# Nanobody designs against a gammaproteobacterial PqqD family protein

Target sequence: MSQVSYRLAEDVLFQKVAEETVILEPETGEYYTLNAIGTFIVEQFQQGYSKAKVIDLVLEKYQANETEVTQDTEELLAQMLKQGLFISVESKVDSNHG

Starting nanobody, numbered sequentially along the chain: EVQVVESGGGLVQPGGSLRLSCAASGFSFSDPDWYLGWYRQAPGNQHERVAIIYSDDSTYYPDSVKGRFTISRDNAKNTGYLQMNSLKSEDTAVYYCATHRKLTSYFGTIYWGQGTQVTVSS

All structures and binding outcomes here were computed, and none was measured.

## Gly108Trp

Binder Gly108, in CDR3, shared a backbone hydrogen bond with target Thr33. Tryptophan here gave a poorer predicted binder, and the starting design remained the parent. The variant could not be placed reliably on the target, perhaps because the large ring disrupted the backbone pairing.

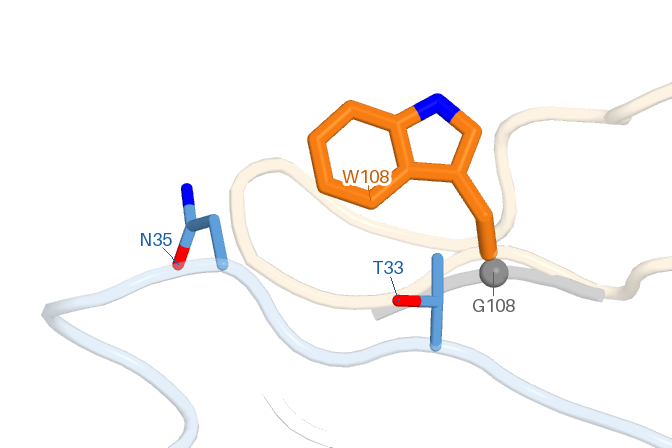
Gly108Trp beside target Thr33 and Asn35, with the old side chain gray, the new one orange and target residues blue. Dashes in these pictures mark polar contacts in a single prediction; some don't hold up in repeat predictions, and the text doesn't count them.

## Leu103Ser + Thr104Val

Binder Leu103 touched target Gln79, while its neighbor Thr104 touched target Glu75 and Gln79. The substitutions were expected to hurt greatly and were dropped. No dependable binding arrangement emerged. Losing either the leucine's bulk or the threonine's hydroxyl may have unsettled the loop against this helix.

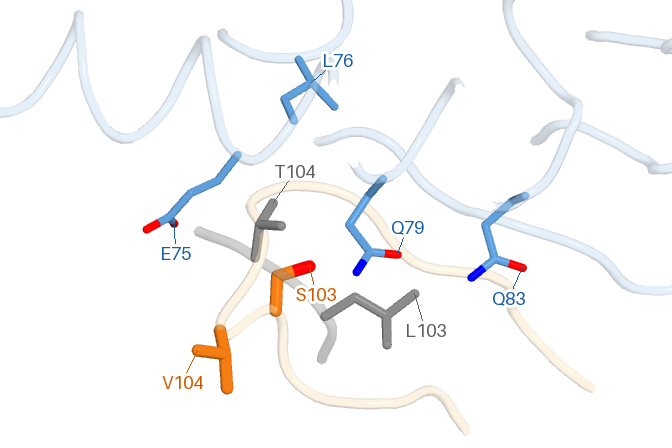
Leu103Ser + Thr104Val laid onto the parent's pose, near target Glu75, Leu76, Gln79 and Gln83.

## Gly108Ala

Alanine added a methyl group to the glycine paired with target Thr33. This design was a better predicted binder and became the parent. The backbone bond persisted, binder Leu103 and Ile110 gained contact with target Tyr32, and binder Tyr106 hydrogen-bonded to target Asp72. Alanine probably stiffened the loop without crowding it.

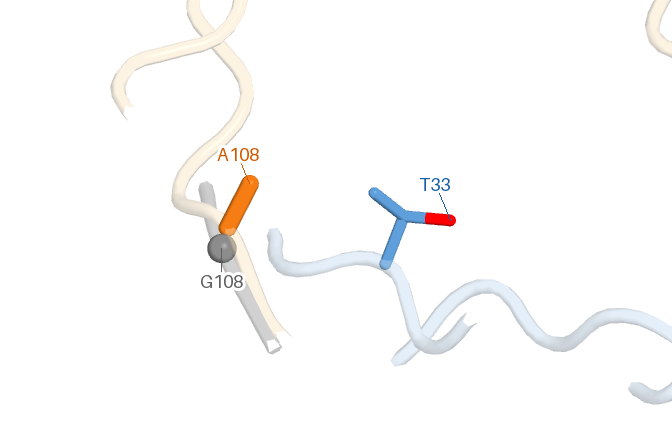
Gly108Ala beside target Thr33.

## Thr109Tyr

Binder Thr109 rested against target Tyr32. Tyrosine left predicted binding about the same and was not kept. It retained that contact, reached target Glu30 and hydrogen-bonded to target Gln83, but these additions brought no evident benefit.

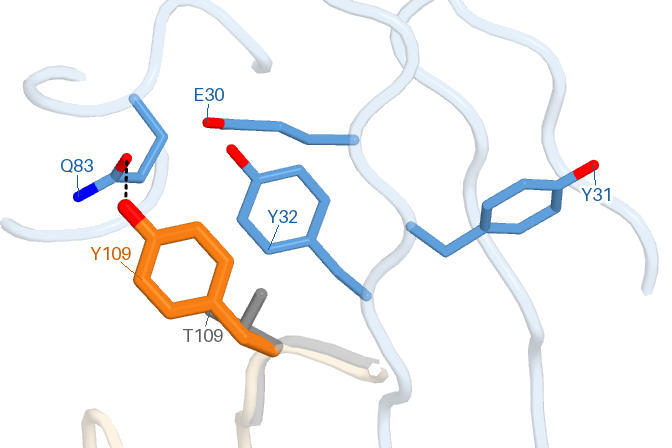
Thr109Tyr with target Glu30, Tyr31, Tyr32 and Gln83.

## Phe107Leu + Ile110Met

Binder Phe107 lay among target Tyr32, Leu34, Leu76, Gln79, Met80, Gln83 and Leu85. Binder Ile110 touched target Val22 and Tyr31 through Thr33, pairing backbones with Tyr31. Together the substitutions were expected to help, and both were carried forward.

Leucine touched only the hydrophobic target residues Leu34, Leu76 and Met80, methionine kept isoleucine's contacts, and binder Tyr106 lost its bond to target Asp72. The contacts did not explain the gain.

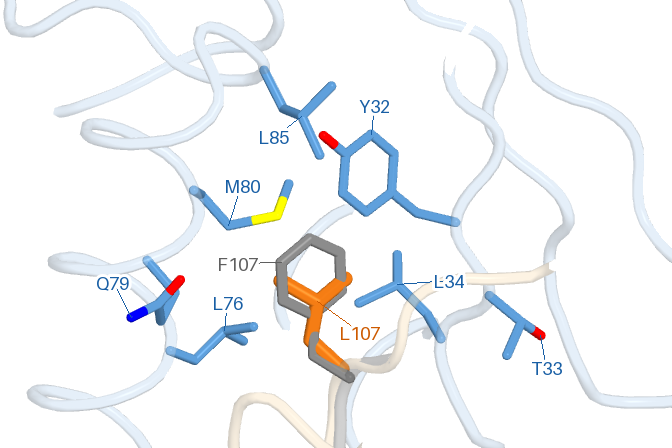
Phe107Leu among target Tyr32, Leu34, Leu76, Gln79, Met80 and Leu85.

## Tyr35His + Thr104Ser + Leu107Trp

Binder Tyr35, in CDR1, grazed target Thr33. Binder Thr104 met target Glu75, Leu76 and Gln79, and binder Leu107 occupied the hydrophobic patch. The result was a much poorer predicted binder, so the parent stayed.

Histidine made no lasting contact, and tryptophan spread more widely than leucine. Serine and tryptophan both hydrogen-bonded to target Gln79, while binder Leu103 lost target Gln79 and Gln83. The loop may have shifted along the helix, though no single substitution could be blamed.

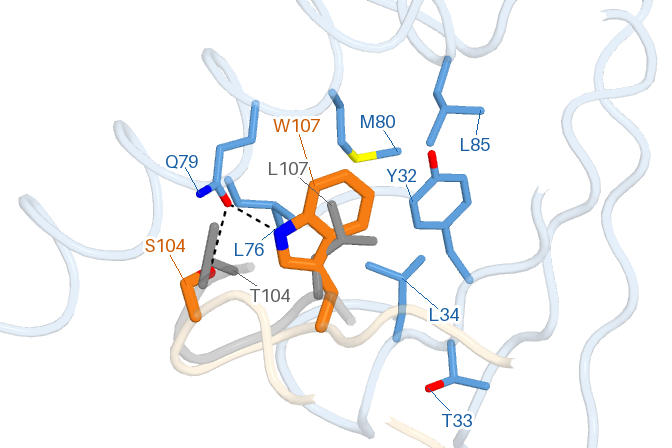
Leu107Trp and Thr104Ser near target Tyr32, Leu34, Leu76, Gln79 and Met80.

## Pro32Glu + Tyr60Lys + Met110Leu

Binder Pro32 (CDR1) and Tyr60 (CDR2) had no persistent target contacts, whereas binder Met110 lay across the target's strands. Predicted binding hardly moved, and the parent was retained. Glutamate and lysine stayed off the interface. Leucine kept target Val22, Tyr31 and Tyr32, suggesting that another aliphatic side chain could serve here.

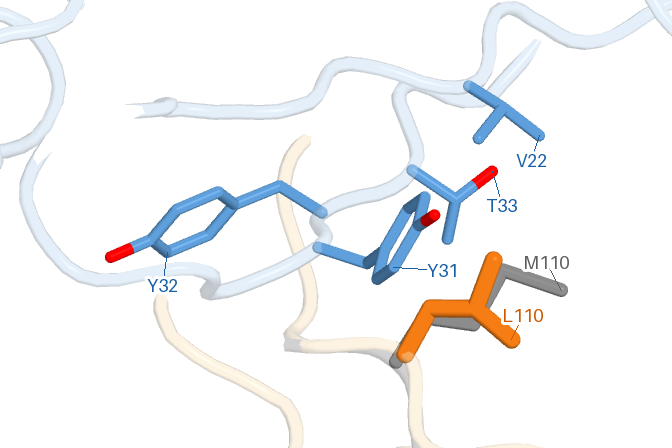
Met110Leu with target Val22, Tyr31, Tyr32 and Thr33.

## Tyr106His

Binder Tyr106 paired backbones with target Asn35 and also touched target Ile37, Gly38, Ile41, Asp72 and Leu76. Histidine was expected neither to help nor to hurt and was not adopted. It lost the last three of these partners but kept the backbone bond and added another hydrogen bond to target Asn35, which may have compensated.

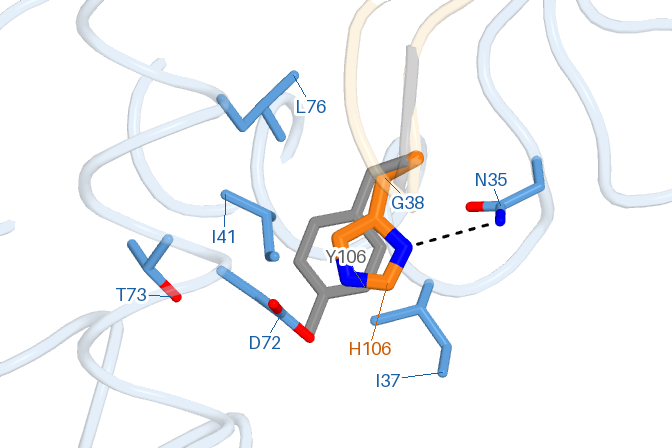
Tyr106His near target Asn35, Ile37, Gly38, Ile41, Asp72 and Leu76.

## Tyr60Arg + His100Tyr + Thr109Ser

In the parent, Tyr60 had no stable contact, His100 in CDR3 brushed target Thr33, and Thr109 leaned on target Tyr32. The combination made a better predicted binder and became the new parent.

Tyrosine settled against target Thr33, arginine lightly touched target Glu20, and serine only skimmed target Tyr31 and Tyr32. Firmer packing or charge attraction could have contributed, but the effects were not separated.

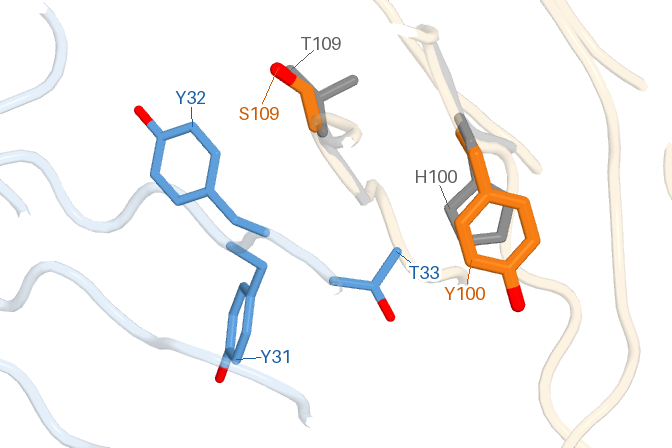
His100Tyr and Thr109Ser with target Tyr31, Tyr32 and Thr33.

## Tyr100Arg + Leu103Tyr + Tyr106Asn

Binder Tyr100 covered target Thr33, binder Leu103 met target Tyr32 and Gln79, and binder Tyr106 spanned target Asn35 and the nearby helices. Replacing them was expected to hurt severely, and the design was set aside. It had no convincing docked position, possibly because several packing surfaces changed at once.

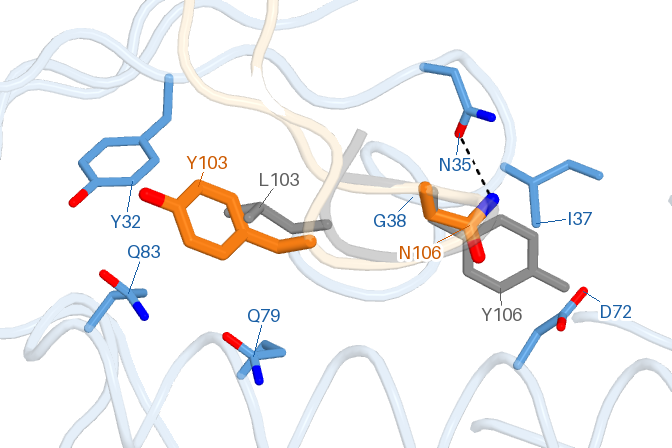
Leu103Tyr and Tyr106Asn with target Tyr32, Asn35, Ile37, Asp72 and Gln79.

## Arg60His + Tyr100Asn + Ala108Gly

Binder Arg60 just reached target Glu20, while binder Tyr100 and Ala108 both engaged target Thr33. This design was a far poorer predicted binder than the parent and was discarded. Histidine lost the contact, asparagine only grazed target Thr33, and glycine kept the backbone bond. Restored flexibility probably contributed, given alanine's earlier benefit, and reduced packing may have added to it.

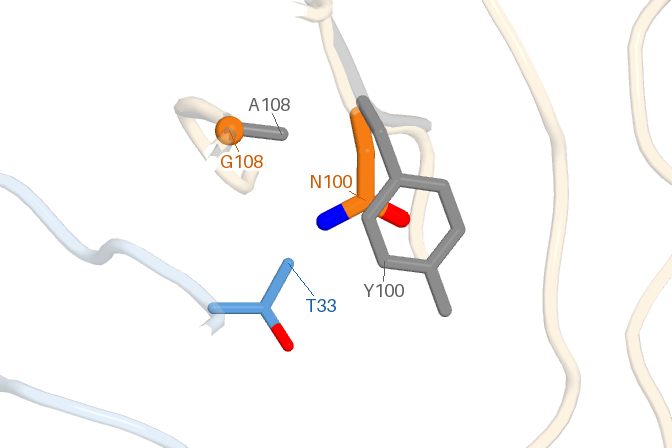
Ala108Gly and Tyr100Asn beside target Thr33.

## Thr104Tyr

Binder Thr104 sat against target Glu75 and Gln79. Tyrosine alone was expected to hurt badly and was rejected. It touched target Glu75 and hydrogen-bonded to target Asp72, but both it and binder Leu103 lost target Gln79. The ring likely displaced this stretch of the loop.

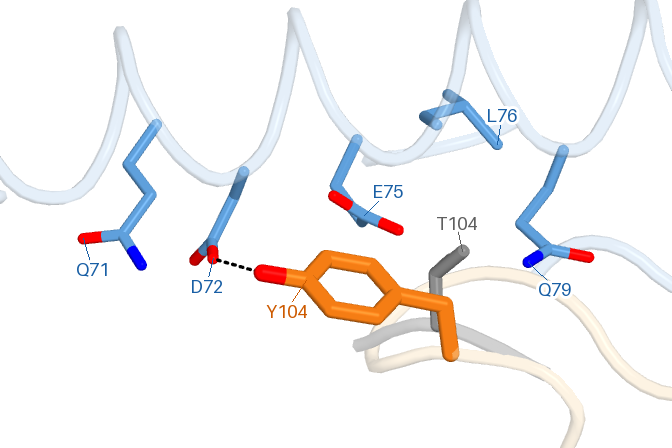
Thr104Tyr along target Gln71, Asp72, Glu75, Leu76 and Gln79.

## Leu107Phe

Binder Leu107 contacted target Leu34, Leu76 and Met80. Restoring phenylalanine gave a comparable predicted binder, so leucine stayed. The ring recovered its wider contacts, implying that covering the patch's hydrophobic center sufficed. It also hinted that Ile110Met drove the earlier paired gain, although the parent had since changed.

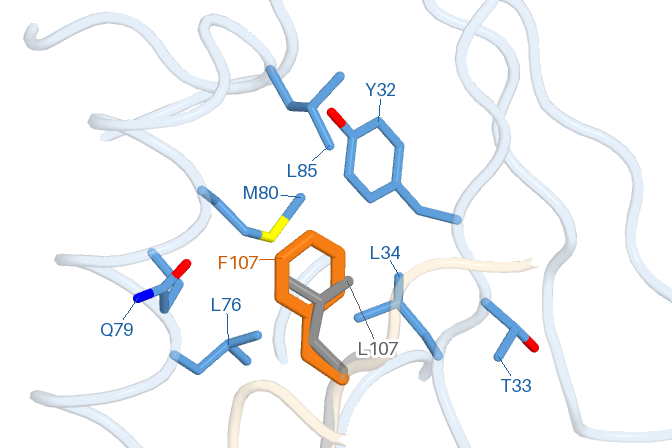
Leu107Phe among target Tyr32, Leu34, Leu76, Gln79, Met80 and Leu85.

## Met110Asp

Binder Met110 touched target Val22, Tyr31 and Tyr32. With aspartate, the design was a poorer predicted binder and was not kept. Backbone pairing survived and hydrogen bonds formed to target Thr33, but contact with target Val22 vanished. The new bonds probably could not repay the cost of partly burying a charge.

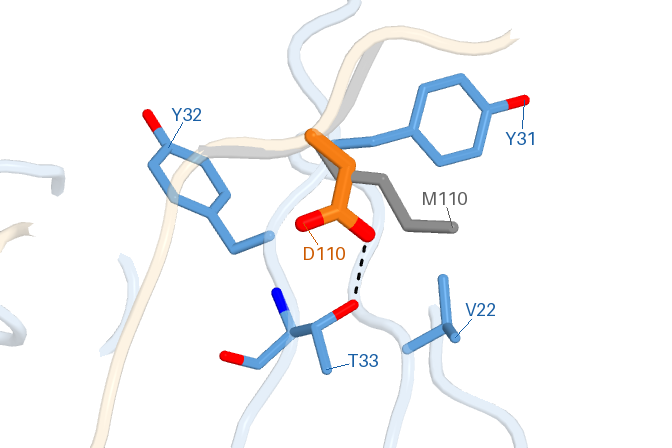
Met110Asp with target Val22, Tyr31, Tyr32 and Thr33.

## Ser105Arg + Leu107Tyr

The backbone of binder Ser105 hydrogen-bonded to target Asn35, and binder Leu107 covered the hydrophobic patch. These substitutions were expected to hurt, leaving the parent in place. Arginine formed salt bridges with target Glu68 and Asp72, and tyrosine bonded to target Gln83, yet binder Leu103 lost target Gln79. Disturbed packing may have outweighed the polar gains.

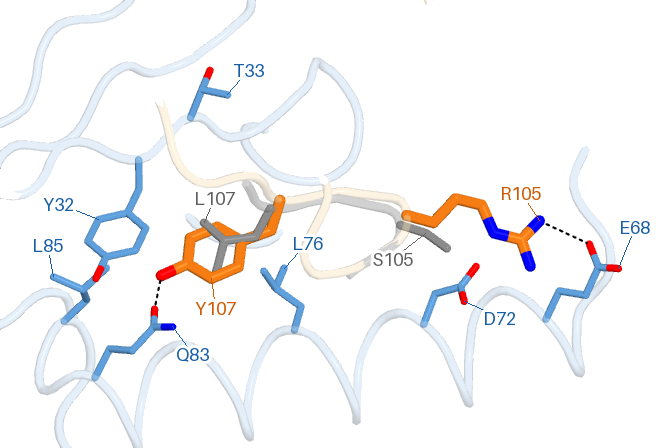
Ser105Arg + Leu107Tyr near target Tyr32, Glu68, Asp72, Leu76 and Gln83.

## Ser105His + Met110Tyr

Binder Ser105 bonded to target Asn35, and binder Met110 reached target Val22, Tyr31 and Tyr32. A much poorer predicted binder resulted, and neither substitution was retained. Histidine added a bond to target Asp72, but tyrosine missed target Val22, and binder framework residue Arg49 lost its salt bridge to target Glu20. Either ring might have tilted the nanobody.

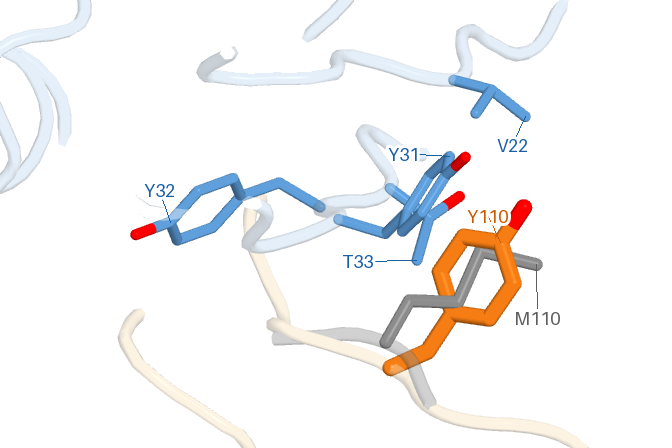
Met110Tyr with target Val22, Tyr31, Tyr32 and Thr33.

## Ala108Arg

Binder Ala108 paired backbones with target Thr33. Arginine was expected to hurt substantially and was dropped. It kept the pairing and formed a salt bridge with target Glu20, while binder Arg49 lost its own. Binder Tyr100 also lost target Thr33, and binder Met110 lost target Val22. The long side chain apparently competed with existing interactions.

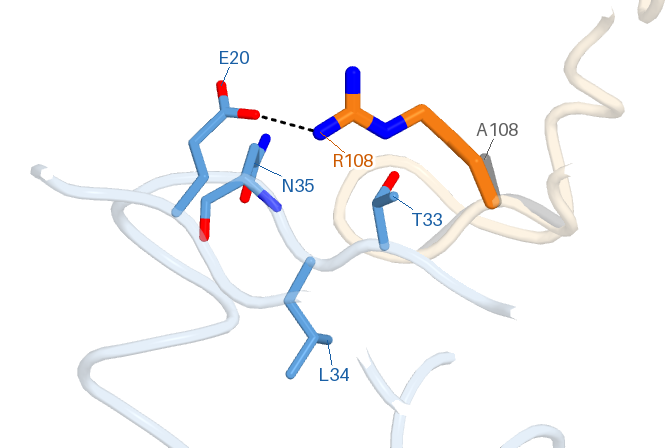
Ala108Arg near target Glu20, Thr33, Leu34 and Asn35.

## Tyr60Arg + His100Tyr + Phe107Leu + Gly108Ala + Thr109Ser + Ile110Met

The best design carried these substitutions and was a far better predicted binder than the start, with a confidently modelled interface.

Final sequence: EVQVVESGGGLVQPGGSLRLSCAASGFSFSDPDWYLGWYRQAPGNQHERVAIIYSDDSTRYPDSVKGRFTISRDNAKNTGYLQMNSLKSEDTAVYYCATYRKLTSYLASMYWGQGTQVTVSS

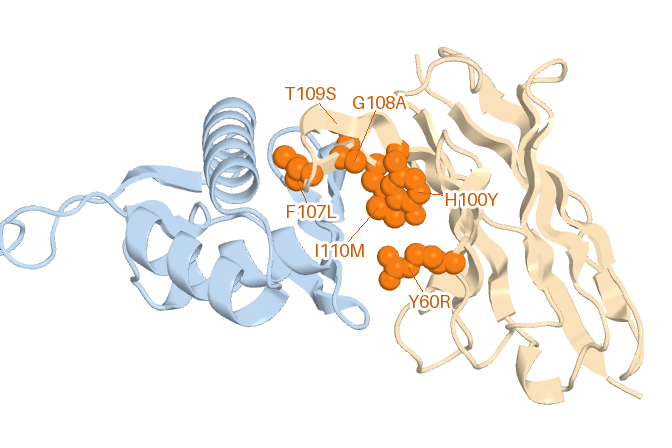
The final complex, with the target pale blue, the binder pale orange and substituted side chains as orange spheres.

The predictions favored a CDR3 whose backbone at positions 106, 108 and 110 paired with target Asn35, Thr33 and Tyr31, respectively. Alanine suited binder position 108 better than glycine or bulky residues. Leucine or phenylalanine at 107 covered target Leu34, Leu76 and Met80, and methionine or probably leucine at 110 served to reach target Val22. Binder position 106 accepted tyrosine or histidine.

Around that core, the favored binder held Leu103 and Thr104 against target Gln79, Tyr100 against target Thr33, Trp112 against target Tyr31, and Arg49 bridged to target Glu20. Every design replacing binder Thr104 fared much worse, though only tyrosine was tested alone. The predictions also argued against aspartate at binder position 110 and, less certainly, large residues at 105. Extra hydrogen bonds or salt bridges were not expected to help where they cost existing packing.